Substitutions in a nanobody designed against a seahorse Mth938 domain-containing protein

The target was an Mth938 domain-containing protein from the seahorse Hippocampus comes, possibly one domain of a longer chain.

Target sequence: MSSPEIVSLSWGRMAVKGAPSPYKDCKVWPGGSRAWDWRETGTEHRPGVQVADVQEVLDKGVDLLLIGRGMNMALQVPPSTVERVTATGVQVRVLQTEAAVAEYNRLARGGANVGGVFHSTC

Starting nanobody (VHH), 118 residues: EVQLVESGGGLVQPGGSLRLSCAASDYTGIIFAMGWYRQAPGKGREFVAAIIRDGSTYYADSVKGRFTISRDNSKNTVYLQMNSLRAEDTAVYYCAAELEDDPADLYWGQGTQVTVSS

Predicted structure:
């Protein structure tokens, strides 16, 4: 299973190859994607991303997790979340969402076992 | 749920100006950001501008230098000042809100029509 390309990003809209419709926020992994709905986990911009938000992607067995923390980086990513993920052997990169998508696509095109969660608004 | 009420749309000649308003009400929780999107006939929704709680603003490249988003903190109201209007700015303009804890979808207003024609 290959990591699907994120074929477009604009403020509030992300299109992922193979997805039937665009997302506002999304999770991607080798072979799939879906909407990232913060109400499933109780996540807010602060204190930010929880392990529960990324667990579905981790369960796919990725080697590298990209976190796009918003177009203006307003979504916080606590160090404790990063530490808990890296403790499982998964490398984590936290970036502004345009940069995160560019890096994700570069890695995916290169055949890396990469997944991510991306916030396309603030 | 948040309720968003837009106003200020209308018909204007090229080069003219309009000011759109959007008032937020009937919400619980904290509005993190408010913004404007537009949809021209036969096209998809397009981001225009946003302002977040800390006052930072963001604009689509197509409107930079012509449009200004601002906020009246006392009324939970955002404004879009649209100057130097062009025919391609013709669209229904929608206000949107992003709550701190509701990231799956934006909350939308009903839209207000802006028509730029001579």
């Amino acid at each position: 299973m290959s990591s699907p390309e994120i074929v477009s990003l604009s403020w509030g809209r992300m299109a992922v190859k193979g997805a039937p419709s665009p997302y506002k926020d999304c999770k991607v992994w080798p072979g799939g994607s879906r909407a990232w709905d913060w109400r499933e986990t109780g996540t807010e911009h602060r204190p930010g991303v929880q392990v529960a938000d990324v667990q579905e992607v981790l369960d796919k067995g990725v080697d590298l997790l990209l976190i796009g923390r918003g177009m203006n980086m307003a979504l916080q990513v606590p160090p404790s979340t990063v530490e808990r993920v890296t403790a499982t052997g998964v490398q984590v990169r936290v970036l502004q969402t345009e940069a995160a998508v560019a890096e994700y696509n570069r890695l995916a095109r290169g055949g890396a076992n990469v997944g991510g969660v991306f916030h396309s608004t603030c | 749920e948040v309720q968003l009420v837009e106003s200020g749309g209308g018909l204007v000649q090229p080069g003219g100006s309009l000011r759109l308003s959007c008032a937020a009400s009937d919400y619980t929780g904290i509005i993190f950001a408010m913004g404007w999107y537009r949809q021209a006939p036969g096209k998809g929704r397009e981001f225009v501008a946003a302002i977040i709680r800390d006052g930072s603003t963001y604009y689509a490249d197509s409107v930079k230098g012509r449009f200004t988003i601002s906020r009246d903190n006392s009324k939970n109201t955002v404004y879009l000042q649209m100057n130097s209007l062009r025919a391609e700015d013709t669209a229904v303009y929608y206000c949107a809100a992003e709550l701190e804890d509701d990231p799956a979808d934006l909350y939308w207003g009903q839209g207000t029509q802006v028509t730029v024609s001579s």

The target site comprised loop residues including Trp11, Lys24, His45, Asn72, Thr121 and the C-terminal Cys122, along with His119 on a strand and Trp38 and Arg39 in a helix. Numbering is sequential along each chain and follows no antibody scheme. All structures and binding effects reported here were computed, and none was measured in a laboratory. Each variant was made from the running best, initially the starting design, and compared with it.

E98D shortened the binder's CDR3 glutamate, which hydrogen-bonded to target His45, His119 and Thr121. The variant's predicted affinity was maintained, and the running best was unchanged. Asp98 kept the bond to Thr121 and gave up both histidines, but formed a salt bridge with target Lys24, which probably compensated.

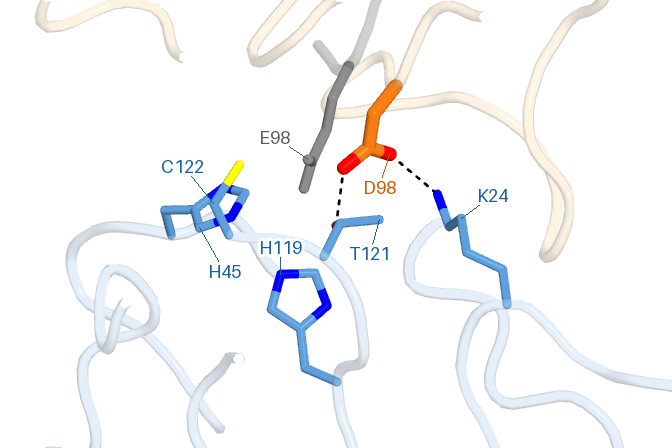
E98D near target Lys24, His45, His119 and Thr121, with the old side chain gray, the new one orange and target residues blue. Here and below, any dashes link polar atoms that lie close in one sampled model; a bond that most other predictions lack is treated as absent in the text.

E98M replaced the same hydrogen-bonding glutamate with an uncharged chain of similar length. The binder ended up binding far worse in the prediction, and Glu98 stayed. No reliable binding arrangement emerged, so new contacts could not be assigned. Methionine's thioether is probably a poor stand-in for a carboxylate among these polar groups.

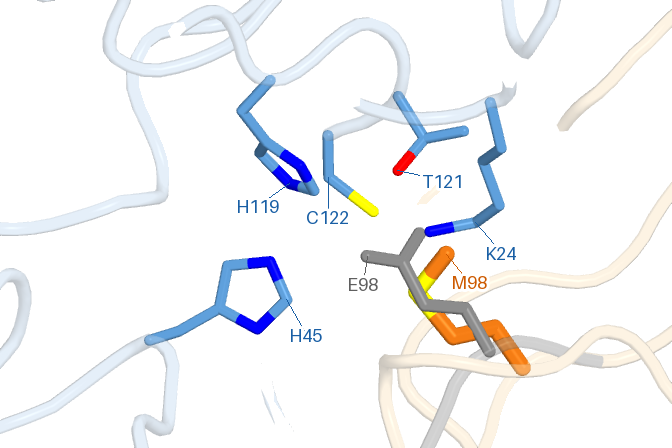
E98M with target Lys24, His45, His119 and Thr121.

I52L moved the branch point of a binder CDR2 side chain that rested against target Cys122. The result was a probable loss in predicted affinity, and Ile52 was kept. Leu52 also touched Cys122, so the contacts did not explain the difference, although branching farther from the backbone may have fitted less well.

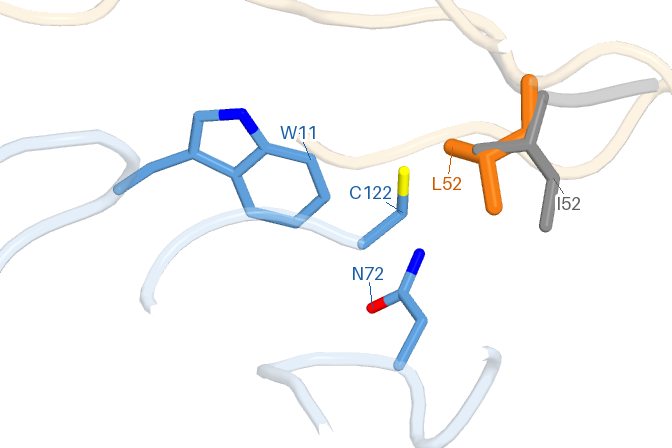
I52L with target Trp11, Asn72 and Cys122.

E98K reversed the charge of the binder glutamate bonded to target His45, His119 and Thr121. The variant's predicted affinity decreased sharply, and it was set aside. The complex could not be modelled with confidence. Lysine cannot accept hydrogen bonds as a carboxylate does, and its positive charge may have been repelled by target Lys24.

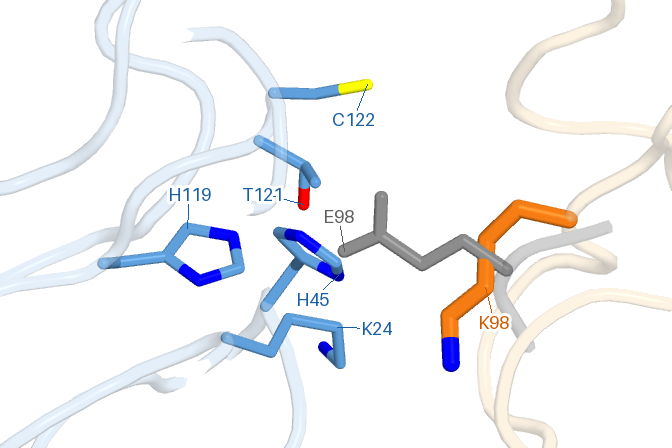
E98K with target Lys24, His45, His119 and Thr121.

I52Y put an aromatic ring in place of the binder isoleucine beside target Cys122. Modelled binding was weaker, and the starting design remained the running best. Tyr52 reached target Ala74 as well as Cys122, but binder Tyr58 lost its contact with target Asn72. The added bulk may have disturbed the seating of CDR2.

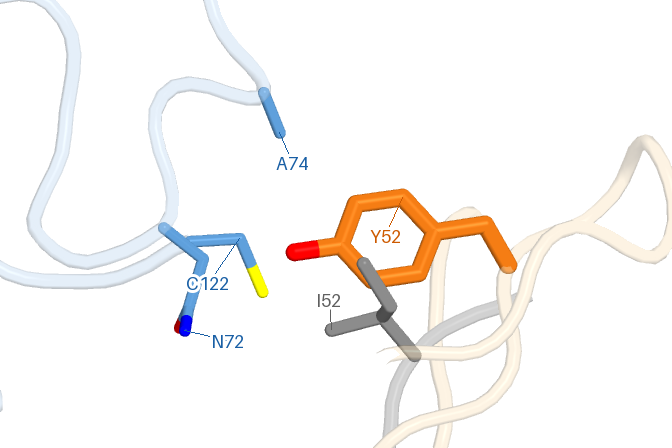
I52Y with target Asn72, Ala74 and Cys122.

I52T exchanged that isoleucine, again in contact with target Cys122, for a smaller, polar residue branched at the same β-carbon. The calculation indicated a gain in affinity, and this variant became the running best. The binder shifted on the target, and Thr52 lay against Trp11, Asn72 and Cys122. Binder Asp54 gained a hydrogen bond to target Asn72, and binder Tyr58 one to the backbone of target Met71, while binder Phe32 left target Ala74. A smaller side chain plausibly let CDR2 settle more closely.

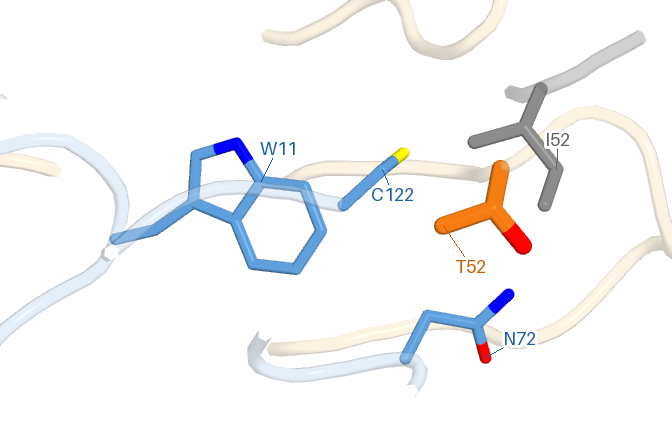
I52T with target Trp11, Asn72 and Cys122.

A104S added a hydroxyl to a binder CDR3 alanine that now sat against target Arg39. The variant's predicted affinity decreased, and Ala104 was retained. Ser104 hydrogen-bonded to the backbone of target Trp38, but the Arg39 contact disappeared, as did the bond from binder Glu98 to target His45. The new bond apparently did not repay those losses.

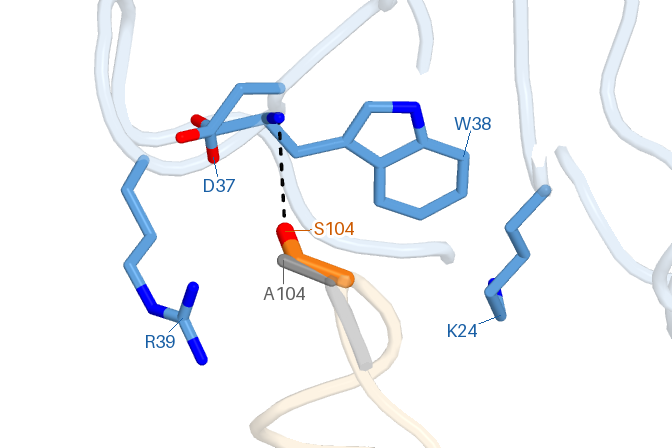
A104S with target Asp37, Trp38 and Arg39.

Y58L replaced a binder CDR2 tyrosine that touched target Trp11 and Met71 and hydrogen-bonded to Asn72 and the Met71 backbone. The binder was predicted to bind far worse, so Tyr58 stayed. Leu58 still touched Trp11 and Met71 but made neither bond, and binder Asp54 and Glu98 lost their bonds to target Asn72 and His45, respectively. Nonpolar contact alone seemed unable to replace the ring and its hydroxyl.

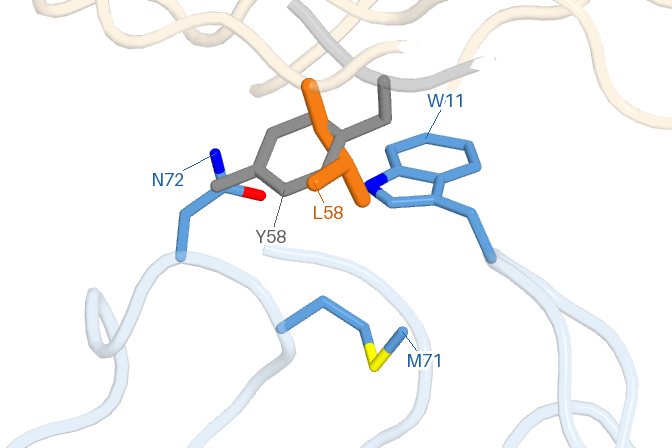
Y58L with target Trp11, Met71 and Asn72.

F32G removed the binder CDR1 ring that lay against target His45 and Cys122. The outcome was a large loss in computed affinity, and the substitution was dropped. Gly32 only grazed Cys122, and binder Glu98 lost its bond to His45 and its packing against Cys122. The ring probably both filled space and supported the neighboring polar contacts, and glycine may also have loosened the loop.

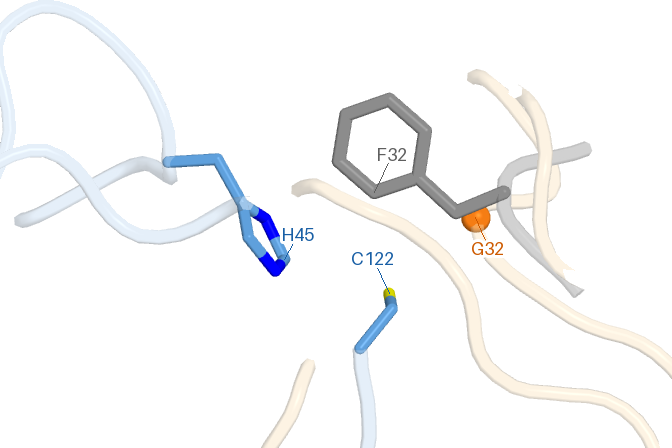
F32G with target His45 and Cys122.

E98F introduced a ring at the binder glutamate, which in the running best bonded to target His45, Thr121 and the Cys122 backbone. The variant's predicted affinity decreased, and Glu98 was again kept. Phe98 nestled against target Trp11, Thr121 and Cys122 without making those bonds. This packing may explain why the loss was milder than with methionine or lysine, though those were tested before I52T. Only acidic residues had preserved predicted affinity here.

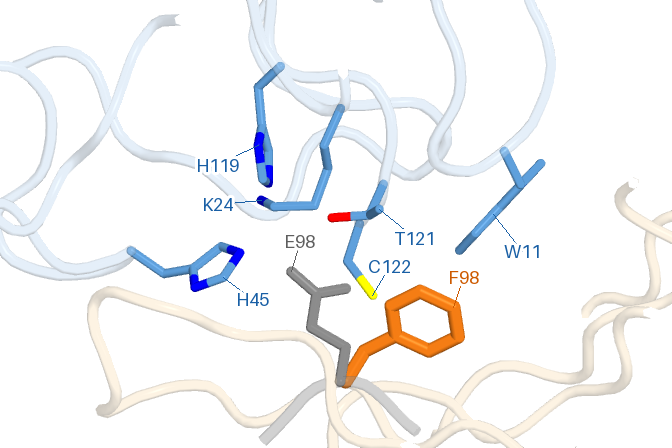
E98F with target Trp11, His45, Thr121 and Cys122.

Y58I placed a β-branched aliphatic residue where the binder's tyrosine engaged target Trp11, Met71 and Asn72. Binding ended up far weaker in the model, leaving the running best unchanged. Ile58 touched Trp11 and Asn72 but formed no hydrogen bonds. As with leucine, binder Thr52 came away from Trp11 and binder Asp54 lost its bond to Asn72, suggesting that tyrosine helped position the surrounding loop.

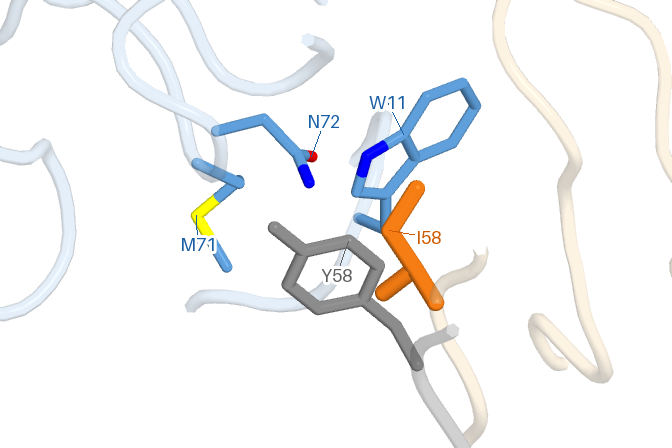
Y58I with target Trp11, Met71 and Asn72.

T52V swapped hydroxyl for methyl on the binder threonine touching target Trp11, Asn72 and Cys122. The prediction showed no real difference in affinity, and Thr52 was carried forward. Val52 touched the same residues. Because valine and threonine are nearly identical in shape, the earlier gain probably came from a compact β-branched side chain and owed little to the hydroxyl.

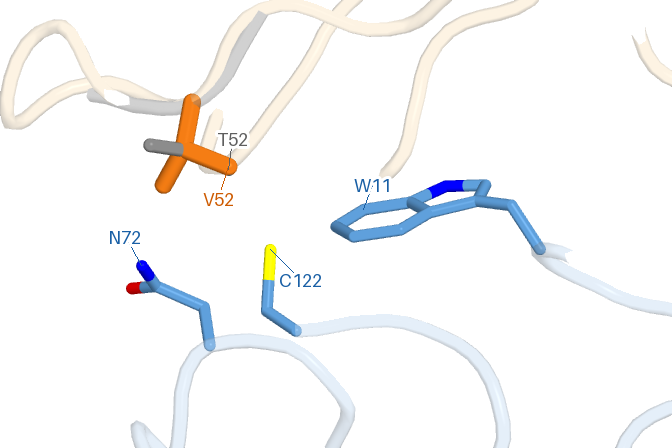
T52V with target Trp11, Asn72 and Cys122.

D54Q lengthened and neutralized the binder CDR2 aspartate that hydrogen-bonded to target Asn72. The variant's predicted affinity decreased, and Asp54 remained. Gln54 also bonded to Asn72, so the contacts offered no explanation. The lost charge or the greater flexibility of glutamine may have contributed.

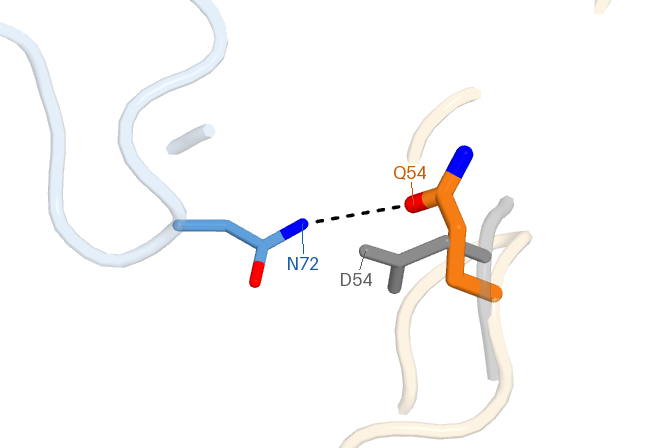
D54Q with target Asn72.

L106Y enlarged a binder CDR3 leucine that leaned on target Lys24. The binder was expected to bind worse, and Leu106 was kept. Tyr106 hydrogen-bonded to target Trp11 instead, and binder Glu100 gained a salt bridge with target Arg46. However, binder Tyr37 lost its bond to the Trp11 backbone, and the backbone of binder Pro103 lost its bond to Lys24. The larger ring seemed to displace established contacts worth more than those it added.

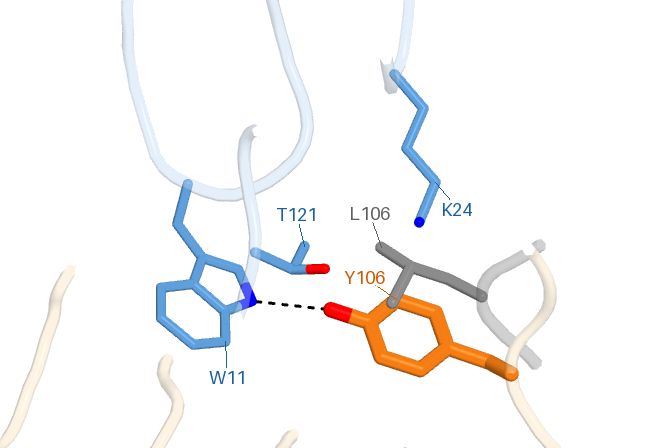
L106Y with target Trp11, Lys24 and Thr121.

P103I replaced a binder CDR3 proline that touched target Trp38 and bonded through its backbone to target Lys24. The computed result was a probable loss in affinity, so Pro103 stayed. Ile103 spread across target Trp38, Arg39, Gly42 and Glu44, but the Lys24 bond was lost and binder Ala104 left Arg39. Proline's restraint on the loop may have mattered more than the broader contact.

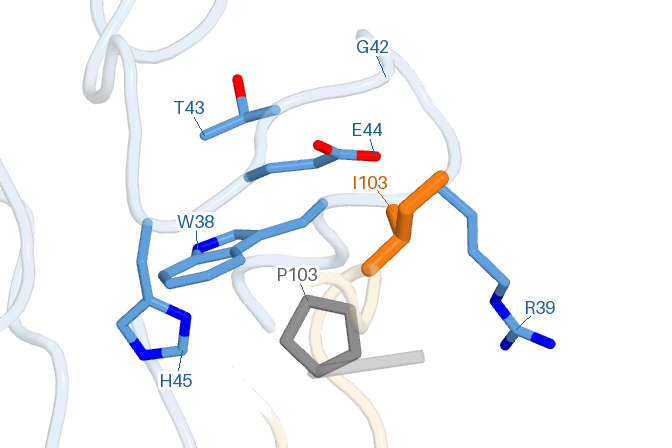
P103I with target Trp38, Arg39, Gly42 and Glu44.

A33M extended a binder CDR1 alanine that made only marginal contact with target Trp11 and Cys122. The variant's predicted affinity increased greatly, and it became the running best. Met33 packed against both residues, while binder Asp102 gained a salt bridge with target Arg39 and binder Leu106 reached target Thr121. The flexible, nonpolar chain probably filled a gap between Trp11 and Cys122. The gain came despite the loss of binder Ala50's contact with Trp11 and of the bonds from binder Asp54 to target Asn72 and from binder Tyr58 to target Met71.

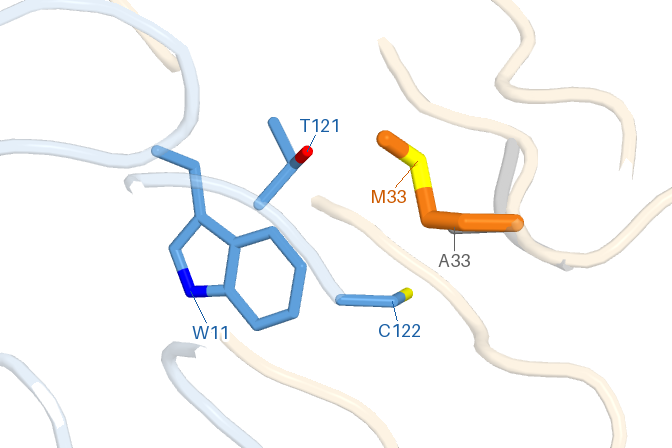
A33M with target Trp11, Thr121 and Cys122.

The best design overall carried A33M/I52T. It was predicted to bind far better than the starting nanobody, and its interface was modelled with confidence.

Final sequence: EVQLVESGGGLVQPGGSLRLSCAASDYTGIIFMMGWYRQAPGKGREFVAAITRDGSTYYADSVKGRFTISRDNSKNTVYLQMNSLRAEDTAVYYCAAELEDDPADLYWGQGTQVTVSS

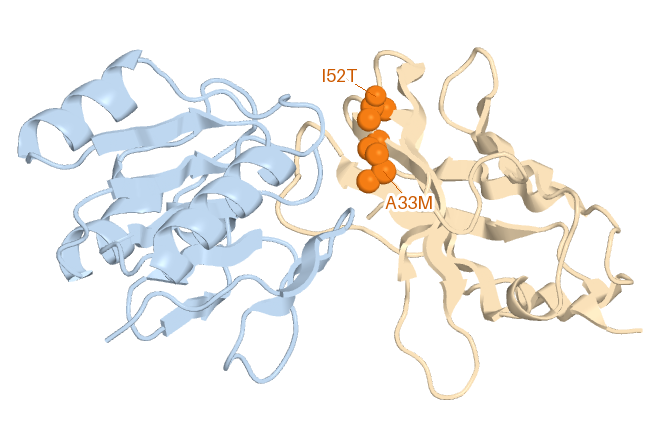
The whole final complex, with the target pale blue, the binder pale orange and the side chains changed by A33M/I52T as orange spheres.

Taken together, the predictions favored close packing around target Trp11 and Cys122. On the binder, this meant a long nonpolar side chain such as methionine at position 33, phenylalanine at 32, and a small β-branched threonine or valine at 52. Framework residues Tyr37 and Phe47 also covered Trp11, although neither was varied. Tyrosine was preferred at 58, where only its Trp11 contact persisted in the final design, so its ring may have mattered as much as its hydroxyl.

At the polar patch formed by target Lys24, His45, His119 and Thr121, the predictions favored an acid at binder position 98, either glutamate or aspartate. Elsewhere they preferred the binder's original Asp54, Pro103, Ala104 and Leu106 to the alternatives tried, and binder Asp102 and Asp105 paired with target Arg39 in the final model. They disfavored nonpolar or positive residues at 98, aliphatic residues at 58, leucine or tyrosine at 52, removal of the ring at 32, and CDR3 substitutions that added new contacts at the expense of existing hydrogen bonds.